The surface covered by this antibody Fv is a patch of the bacterial ribonuclease P protein component, made mostly of loops that offer both hydrophobic side chains and exposed backbone. All structures and binding outcomes described here were predicted by computer, and none was measured.

Target sequence: MFPMVHRLRHEKDVARVLKSKKGAFDSACGIKMTPNGLAISRFSVVVGKKVSKSAVVRNRIRRQYREIIRLRIPLLSTGYDVLFLTAKPALTLDYAQKEAGLLRTLRKAGLLTASHSANPALPKNPVV

Starting antibody: VH: QITLKESGPTLVKPTQTLTLTCTFSGFSLSTPGVGVSWIRQPPGKALEWLASIFWNDQKRNNPSLKSRLTVTKDTSKNQVVLTMTNMDPVDTATYYCARGGQYGFRILPADVWGQGTLVTVSS VL: DIQMTQSPSSLSTSVGDRVTITCRASQGIYDLLAWYQQKPGKAPKLLIYAASSLQSGVASRFSGSGSGTDFTFTISSLQPEDVATYFCQQLYSLPLTFGQGTKLEIK

The predicted pose of the binder on its target:
């Protein structure tokens, strides 16, 4: 789960991102994004009832995409509010297919500009 | 081992454009997560963040100074250049470049600083 | 802009004493706060990041705590070499603002 500081939660902020023309299309999980004026990025993974009427299924899909973002993509651009918008094709994808598709879509959106292995190391010198 | 050094004019006249170069060693701006920031300190006053530039070409500027600032990098030369237009005596300060970065969707604090260069803006 | 207000503005105390400096943000910044030390004529040095994490190579007598709007920096036992001005910085919103500083002296 994302730390509280990185959660995009307010209805007006979500609405602002939905109106954005910036992002990348994907049939299973697309991206919309807009600058937020902060030093951080904020995220929400949206899984609506049109994807599945089962709350258990929606929560599973939401957790899968959140995990991919958390573990596989540590060096995303900062200063954006980002919505990950899932659609019905996400029901038919396994985790590896969700991961490959999401990484591809993040690169198309310009949020991921560095090449990394599955377990990227922290930068040695900036901090931590 | 990791060092940064600011270079450029120490005296400029009002309305002139200031250009400062940060030359660094011991790290590269091609390394994911790495960034360089410009920060200034007027004599006896608080530090003021000016701008940052990162390995992925993302740039962040102080909104109050955005129209006056340009930051660029030359990764092959280990250099970052700050340009600030329309200088005024209130811009007299020590100018620092410092290593920072971005990780985990956050801008990181500056962990290694240059020695700074005093720039005086006077007739 | 987020204002960072430090207290006290200056402090004079004895070697071995516990020193406490506070920093207050004008709005919530979670734990996105750093502490720096600046000695006269020198560039700042990073001591604490993420409100409470000690930077590598920094003495263990330095510590930080807090979240939201109220932050505390502590020197557990003041040493002669700790005479400096101490600054906080928020890293939540642009511009990345600094506190005005706290000048620490020895009696």
């Amino acid at each position: 789960m994302f730390p509280m500081v990185h959660r995009l939660r307010h209805e007006k902020d979500v609405a602002r991102v939905l109106k954005s023309k910036k992002g990348a299309f994907d049939s299973a999980c697309g991206i919309k994004m807009t600058p937020n004026g902060l030093a951080i990025s904020r995220f929400s993974v949206v899984v609506g009832k049109k994807v599945s009427k089962s709350a258990v299924v929606r929560n599973r899909i939401r957790r899968q995409y959140r995990e991919i973002i958390r573990l596989r993509i540590p060096l995303l651009s900062t200063g954006y509010d980002v919505l990950f918008l899932t659609a019905k094709p996400a029901l038919t994808l396994d985790y590896a297919q969700k991961e490959a598709g999401l990484l591809r879509t993040l690169r198309k959106a310009g949020l991921l500009t560095a090449s990394h292995s599955a377990n990227p190391a922290l930068p040695k010198n900036p901090v931590v | 081992q990791i060092t940064l050094k600011e270079s450029g004019p120490t005296l400029v006249k009002p309305t002139q454009t200031l250009t400062l170069t940060c030359t660094f060693s011991g790290f590269s701006l091609s390394t994911p997560g790495v960034g360089v920031s410009w920060i200034r300190q007027p004599p006896g006053k608080a530090l003021e963040w000016l701008a940052s530039i990162f390995w992925n070409d993302q740039k962040r500027n102080n909104p109050s100074l955005k129209s006056r600032l340009t930051v660029t990098k030359d990764t092959s030369k280990n250099q970052v250049v700050l340009t600030m237009t329309n200088m005024d005596p209130v811009d007299t300060a020590t100018y620092y470049c410092a290593r920072g970065g971005q990780y985990g969707f956050r801008i990181l604090p500056a962990d290694v600083w240059g020695q700074g260069t005093l720039v005086t803006v006077s007739s | 802009d987020i204002q960072m207000t430090q207290s006290p503005s200056s402090l004079s105390t004895s070697v071995g004493d516990r020193v406490t400096i506070t920093c207050r943000a004008s709005q919530g910044i979670y734990d996105l706060l750093a502490w720096y030390q600046q000695k006269p004529g020198k560039a700042p040095k990073l001591l604490i990041y993420a409100a409470s994490s000690l930077q590598s190579g920094v003495a263990s007598r330095f510590s930080g705590s807090g979240s939201g709007t109220d932050f505390t920096f502590t020197i557990s036992s003041l040493q002669p070499e700790d005479v400096a001005t101490y600054f906080c910085q928020q890293l939540y919103s642009l511009p990345l603002t600094f506190g005005q500083g706290t000048k620490l002296e020895i009696k």

H: and L: mark heavy- and light-chain residues, and unprefixed positions belong to the target. Numbering runs sequentially along each chain, without an antibody numbering scheme. Each design was made from, and compared with, the best so far, called the reference.

## Design 1: L:Leu94→Phe

In the starting antibody, L:Leu94 of CDR-L3 rested against Ala39. Replacing it with phenylalanine was predicted to destabilize the complex, and the mutation was dropped.

The new residue touched Leu38 and Ala39 and formed a backbone hydrogen bond with Gly37, but H:Arg60 lost its hydrogen bonds to Leu38 and Thr78. The bulkier ring may have disturbed that neighbouring interaction.

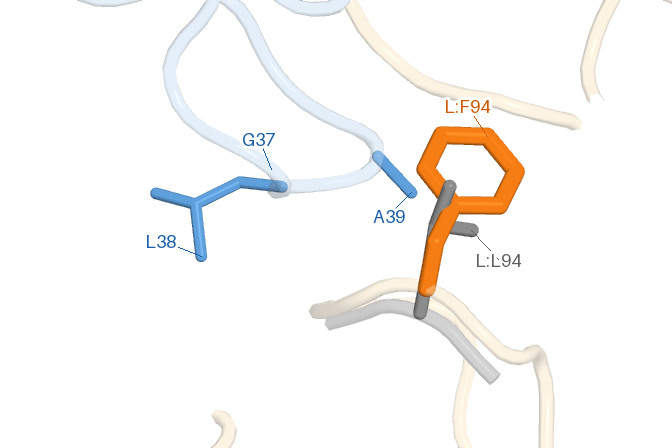
L:Leu94→Phe, with the old side chain in gray, the new one in orange, and target residues Gly37, Leu38 and Ala39 in blue. Here and below, any dashes link polar atoms that lie close in one sampled model; the description keeps to bonds found in a majority of the models.

## Design 2: L:Leu94→Lys

The same leucine beside Ala39 became a flexible, positively charged lysine. The modelled interaction got weaker, so leucine stayed.

Lysine lay against Gly37 and bonded with it backbone to backbone, leaving Ala39 behind. H:Arg60 also traded its bond to the Leu38 backbone for one to the Thr78 backbone. A charged side chain probably made a poorer cover for alanine's methyl group.

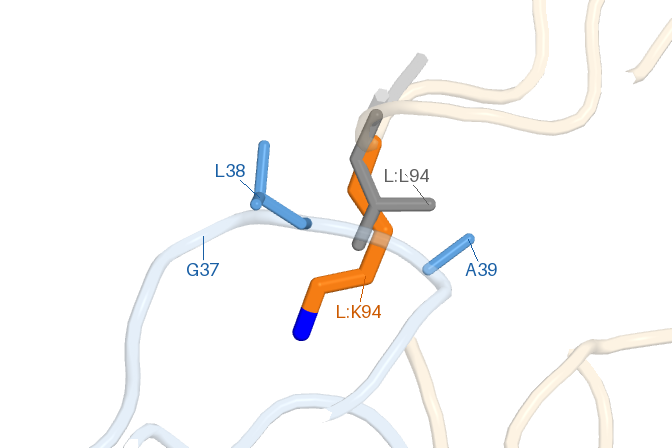
L:Leu94→Lys beside target residues Gly37, Leu38 and Ala39.

## Design 3: L:Ser93→Asp

L:Ser93, which only grazed Gly37, Leu38 and Ala39, was changed to aspartate. The result was a predicted loss, and the reference stood.

The antibody could not be placed reliably, leaving its new contacts unknown. One possibility is that a negative charge was costly so near a loop segment with no positive side chain to balance it.

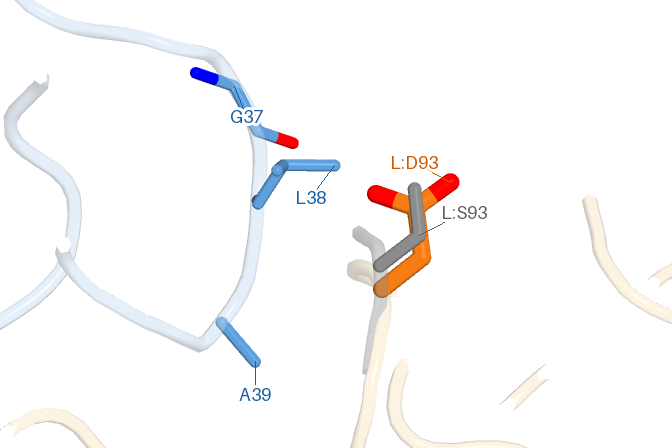
L:Ser93→Asp with Gly37, Leu38 and Ala39 of the target.

## Design 4: CDR-H3 and CDR-L3 together

This design combined H:Tyr103→Ser, H:Gly104→Leu, H:Phe105→Tyr and L:Leu94→Tyr. H:Tyr103 had touched Pro74, Leu75, Leu122 and Pro123, and the H:Gly104 backbone had bonded to His6 and Pro74. H:Phe105 had sat among His6, Phe43 and Leu76 with a backbone bond to Ser41, while L:Leu94 covered Ala39. Predicted binding was essentially unchanged, and the reference was retained.

H:Ser103 made no lasting contact, H:Leu104 leaned on Pro74, and H:Tyr105 kept only His6. L:Tyr94 touched Leu38 and Ala39 and bonded to the Gly37 backbone. Elsewhere H:Trp55 gained His116, while H:Arg60 and H:Arg106 lost hydrogen bonds. Gains and losses may have cancelled, so a neutral combination need not mean neutral mutations.

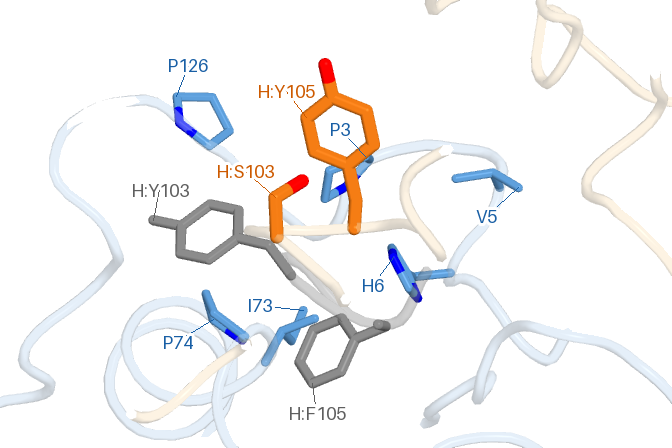
H:Phe105→Tyr and H:Tyr103→Ser near target residues His6, Ile73 and Pro74, with the old binder superimposed on the new pose.

## Design 5: H:Pro32→Thr

Threonine replaced H:Pro32, a CDR-H1 residue that just brushed Leu75. The modelled interaction stayed about as strong, and the mutation was not kept.

Threonine settled against Leu75, and H:Trp55 touched and hydrogen-bonded to His116. These additions brought no evident benefit, a reminder that more contacts need not mean better predicted binding.

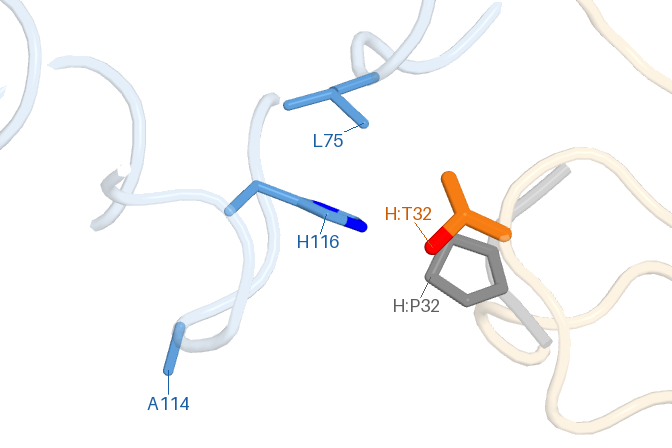
H:Pro32→Thr with target residues Leu75, Ala114 and His116.

## Design 6: Mutations facing Thr78 and Ala39

H:Gln58→Asn, H:Gln102→Ser, H:Ile107→Val and L:Tyr92→Leu were made together. Both glutamines had hydrogen-bonded to Thr78. H:Ile107 and L:Tyr92 had paired with the Ala39 backbone, the former also touching Ala39 and the latter Val5, Leu38 and Ile40. A large predicted loss followed, and the set was discarded.

No dependable binding geometry emerged. Every replacement was smaller, so several contacts may have fallen out of reach at once, but no single mutation could be blamed.

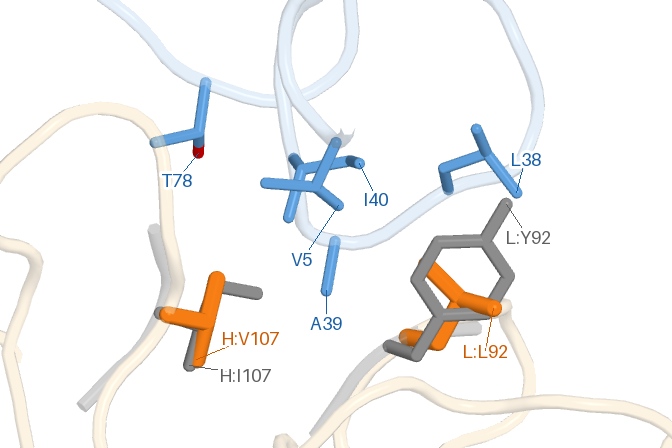
L:Tyr92→Leu and H:Ile107→Val with target residues Val5, Leu38, Ala39, Ile40 and Thr78.

## Design 7: CDR-H1, CDR-H2 and CDR-L3

The mutations were H:Gly26→Asn, H:Phe27→Asn, H:Gln58→Arg and L:Leu96→Arg. The first two positions had no persistent target contact, H:Gln58 had bonded to the Thr78 backbone, and L:Leu96 had skimmed Ala39. Together they were predicted to destabilize the complex, and none was carried forward.

The pose was too uncertain to interpret. Replacing hydrophobic residues with polar or charged ones might have unsettled the packing that supports the antibody's loops.

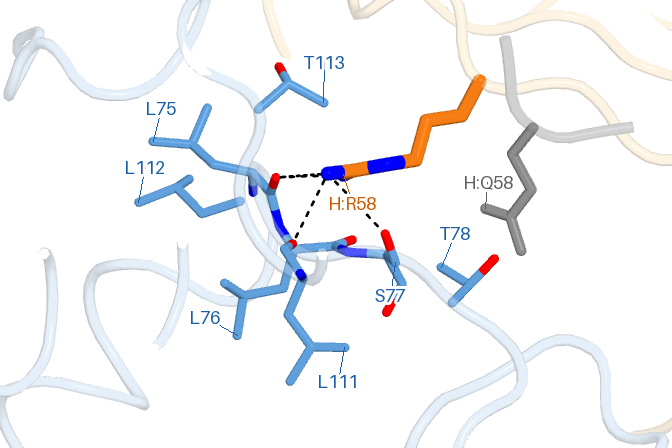
H:Gln58→Arg near target residues Leu75 to Thr78 and Leu111 to Thr113.

## Design 8: CDR-H2, CDR-H3 and CDR-L1

Here H:Gln58→Phe accompanied H:Tyr103→Thr, H:Phe105→Asp and L:Tyr30→Ser. H:Gln58 had bonded to Thr78, and H:Tyr103 had bridged the Pro74 and Pro123 regions. H:Phe105 had contacted His6, Phe43 and Leu76, and L:Tyr30 had covered Met4 and Val5. The modelled interaction became much weaker, leaving the reference in place.

The new contacts could not be established. Putting a carboxylate in a largely hydrophobic site was a plausible cause, though the other mutations could also have contributed.

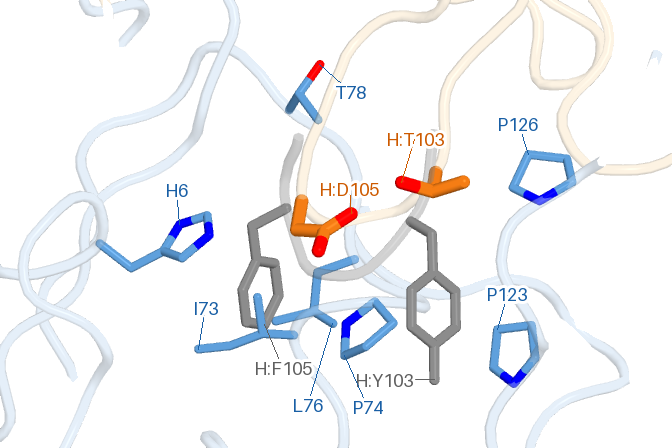
H:Phe105→Asp and H:Tyr103→Thr with target residues including His6, Pro74, Leu76 and Pro123.

## Design 9: H:Gly104→Leu

H:Gly104 in CDR-H3, whose backbone bonded to His6 and Pro74, became leucine, this time alone. The mutation was predicted to stabilize the complex greatly, and this design became the reference.

Leucine gave up the His6 bond but kept the backbone bond to Pro74 and laid its side chain against that proline. H:Trp55 gained contact and a hydrogen bond with His116, and H:Arg99 bonded to the Val127 backbone. Because His116 had been engaged without benefit in design 5, covering the nonpolar proline ring seemed the likelier explanation. In design 4, the accompanying mutations had apparently masked this gain.

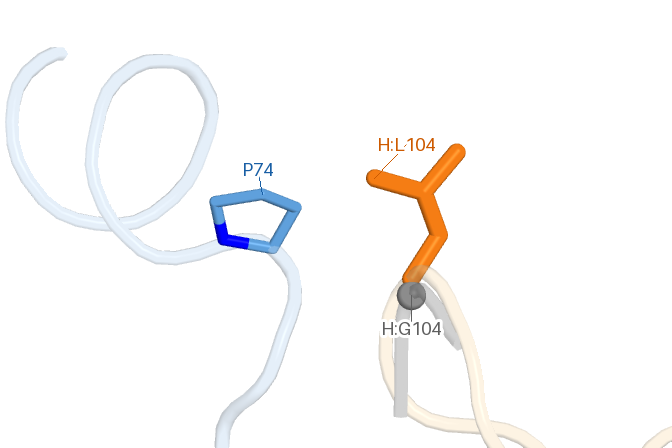
H:Gly104→Leu beside target residue Pro74.

## Design 10: H:Phe54→His

H:Phe54 in CDR-H2, which had no sustained contact with the target, was changed to histidine. Predicted binding hardly moved, and phenylalanine was retained.

Histidine did not engage the target either. Hydrogen bonds from H:Gln102 to Thr78 and from H:Arg106 to His6 disappeared, suggesting that these particular bonds contributed little.

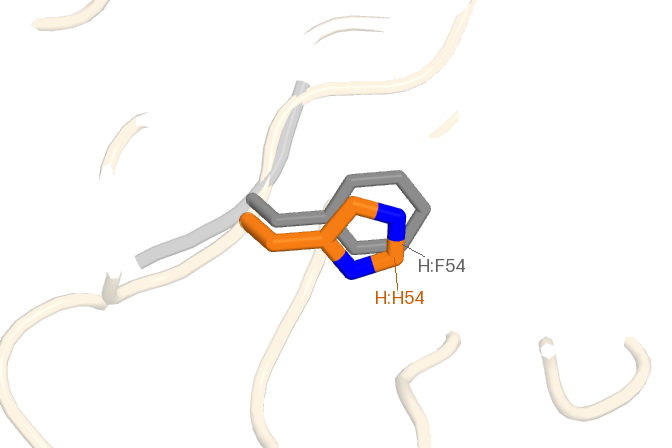
H:Phe54→His, with no target residue near enough to be shown.

## Design 11: L:Tyr92→Ala

Alanine replaced L:Tyr92, whose ring spanned Val5, Leu38 and Ile40 while its backbone bonded to Ala39. The predicted loss was large, and tyrosine stayed.

The backbone bond survived, but the side-chain packing vanished, as did hydrogen bonds from L:Leu94 to Gly37 and from H:Trp55 to His116. The ring probably both buried this hydrophobic patch and steadied CDR-L3, which backbone pairing alone could not do.

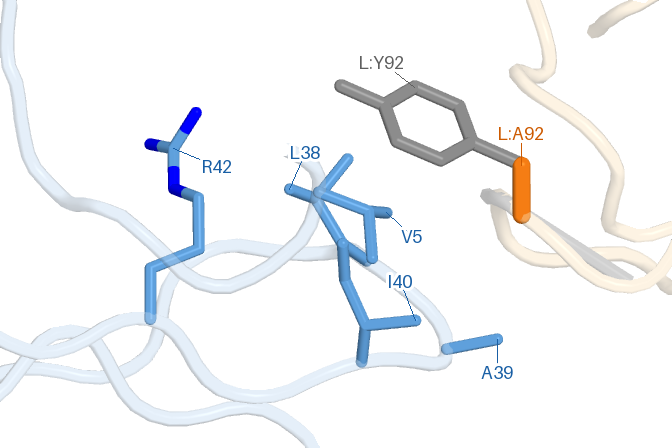
L:Tyr92→Ala with target residues Val5, Leu38, Ala39, Ile40 and Arg42.

## Design 12: CDR-H3 and CDR-L1 together

This design joined H:Arg99→Lys, H:Tyr103→Lys, H:Phe105→Trp and L:Tyr30→Trp. In the reference, H:Arg99 held Val127, and H:Tyr103 touched Pro74, Leu122, Pro123 and Pro126. H:Phe105 lay among His6, Phe43, Ile69 and Leu76, and L:Tyr30 covered Met4 and Val5. The modelled interaction got stronger, and all four mutations passed into the new reference.

H:Trp105 contacted Phe2, His6, Phe43, Ile69, Arg70 and Pro74, kept the backbone bond to Ser41, and added a hydrogen bond to the Ile73 backbone. L:Trp30 still covered Met4 and Val5, whereas the lysines made little or no contact. H:Gln102 exchanged its Thr78 bonds for one to the Leu76 backbone, and H:Trp55 lost its His116 bond.

With its larger ring system and NH donor, tryptophan plausibly suited the pocket around H:105, although its contribution was not isolated.

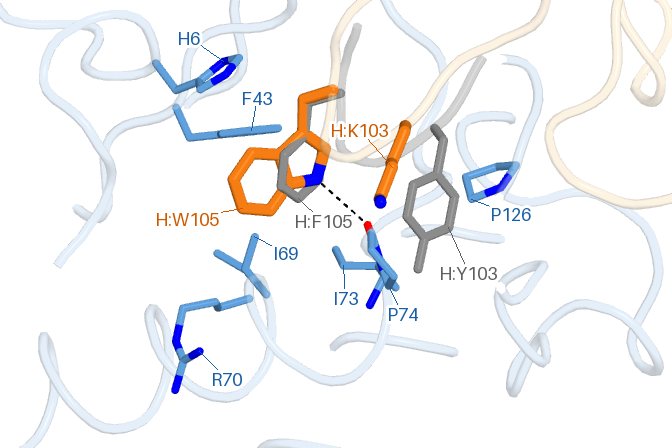
H:Phe105→Trp and H:Tyr103→Lys with target residues including His6, Phe43, Ile69, Arg70, Ile73 and Pro74.

## Design 13: H:Arg60→Tyr

Tyrosine took the place of H:Arg60, a CDR-H2 residue that hydrogen-bonded to Thr78 and the Leu38 backbone. This was predicted to destabilize the complex and was not adopted.

Tyrosine bonded only to the Thr78 backbone. H:Gln102 shifted a bond from Leu76 to Thr78, and H:Trp105 lost Pro74. Arginine's branched tip can donate hydrogen bonds in several directions, so it probably linked the two target loops better than a hydroxyl could.

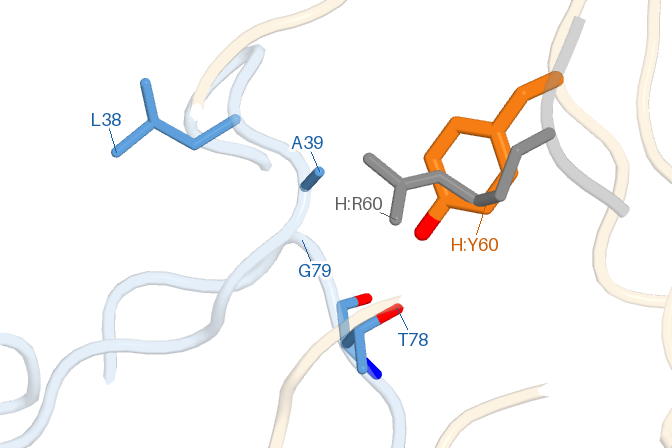
H:Arg60→Tyr with target residues Leu38, Ala39, Thr78 and Gly79.

## Design 14: L:Trp30→Leu

L:Trp30, lying across Met4 and Val5, was changed to leucine. The modelled interaction weakened, so the reference kept tryptophan.

Leucine reached Val5 but not Met4, and a new contact between H:Trp105 and Leu76 did not compensate. Since both tyrosine and tryptophan had covered the pair, a broad aromatic face appeared to matter beyond hydrophobicity alone.

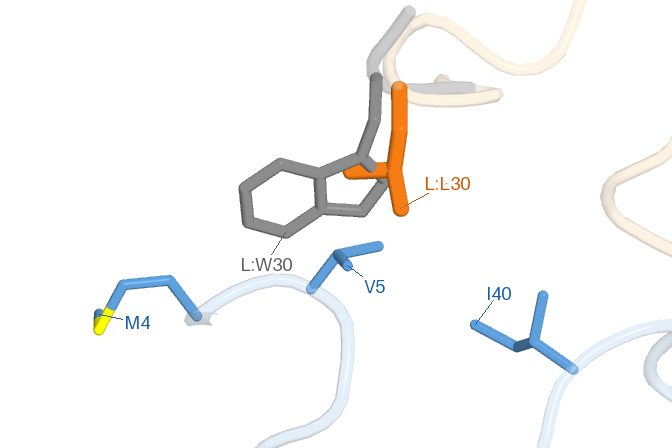
L:Trp30→Leu beside target residues Met4, Val5 and Ile40.

## Design 15: L:Leu94→Asn

L:Leu94, which by now bonded to the Gly37 backbone as well as touching Ala39, became asparagine. This brought a predicted loss and was set aside.

The backbone bond remained and H:Arg60 gained one to the Thr78 backbone, but the Ala39 contact was gone. Asparagine is close to leucine in size, which pointed to its polarity as the problem.

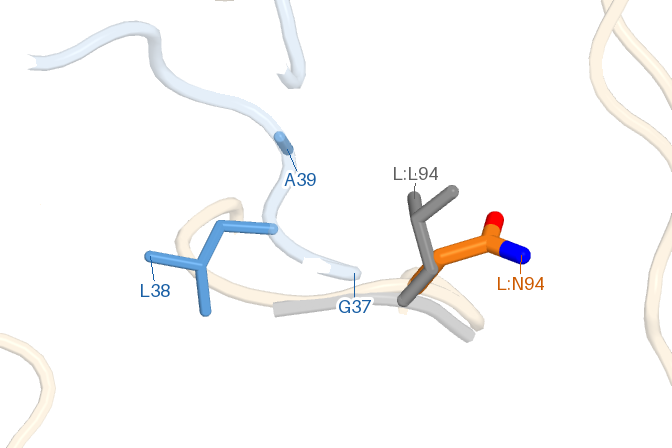
L:Leu94→Asn with target residues Gly37, Leu38 and Ala39.

## Design 16: H:Gln102→Met

Methionine replaced H:Gln102, which rested on Thr78 and hydrogen-bonded to the backbone of Leu75 and Leu76. The complex was predicted to be strongly destabilized, and glutamine was kept.

Methionine preserved the Thr78 contact but not the bonds. H:Gln58 switched from Thr78 to Ser77, and H:Arg60 exchanged its usual bonds for one to the Thr78 backbone. Glutamine's amide likely organized a polar network that methionine, lacking a side-chain donor, could not support.

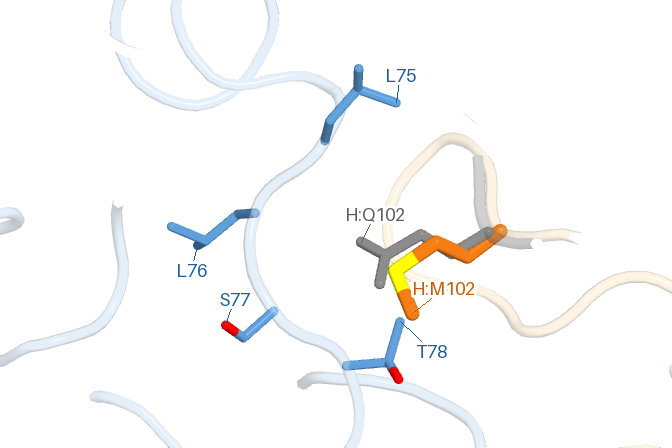
H:Gln102→Met with target residues Leu75, Leu76, Ser77 and Thr78.

## Design 17: H:Val34→Ile

H:Val34 in CDR-H1 had no regular target contact and was enlarged to isoleucine. There was no appreciable predicted gain or loss, and the reference stood.

Isoleucine also stayed clear of the target, so its extra carbon presumably had little to act on.

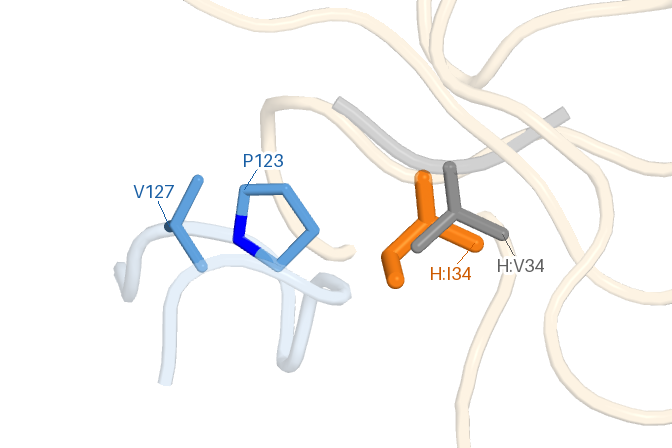
H:Val34→Ile with target residues Pro123 and Val127.

## What the predictions favored

Design 12 was the best overall, with a large predicted gain over the starting antibody. It carried H:Gly104→Leu from design 9, together with H:Arg99→Lys, H:Tyr103→Lys, H:Phe105→Trp and L:Tyr30→Trp.

Final antibody: VH: QITLKESGPTLVKPTQTLTLTCTFSGFSLSTPGVGVSWIRQPPGKALEWLASIFWNDQKRNNPSLKSRLTVTKDTSKNQVVLTMTNMDPVDTATYYCAKGGQKLWRILPADVWGQGTLVTVSS VL: DIQMTQSPSSLSTSVGDRVTITCRASQGIWDLLAWYQQKPGKAPKLLIYAASSLQSGVASRFSGSGSGTDFTFTISSLQPEDVATYFCQQLYSLPLTFGQGTKLEIK

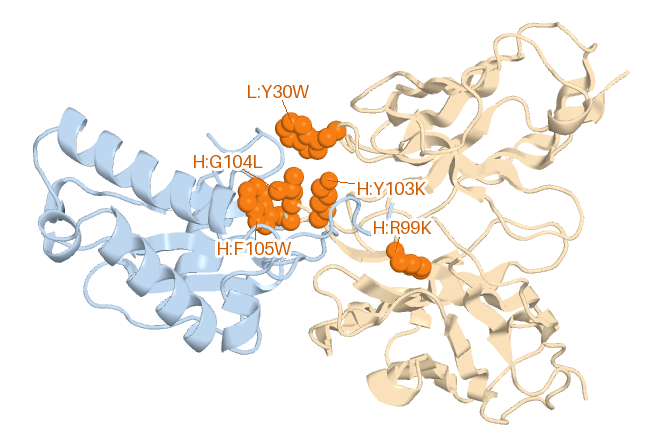
The whole final complex, with the target in pale blue, the binder in pale orange, and side chains that differ from the start as orange spheres.

The predictions favored nonpolar cover over a framework of backbone hydrogen bonds, which included those from H:Ile107 and L:Tyr92 to Ala39. Leucine at H:104, against Pro74, gave the clearest gain. A large aromatic at H:105 appeared to suit the pocket by His6 and Phe43, though tryptophan was tested only in combination. The light chain did best with tyrosine at L:92 over Leu38 and Ile40, an aromatic at L:30 across Met4 and Val5, and leucine at L:94 on Ala39.

Along the loop from Leu75 to Thr78, the preference was for hydrogen-bond donors: glutamine at H:102, and arginine at H:60 bridging to Leu38. Contacts with the target's tail, from Leu122 to Val127, seemed dispensable.

The predictions argued against shrinking the aromatics at L:30 and L:92, placing aspartate at L:93, putting phenylalanine or a polar or charged residue at L:94, and trading the donors at H:60 and H:102 for more hydrophobic side chains.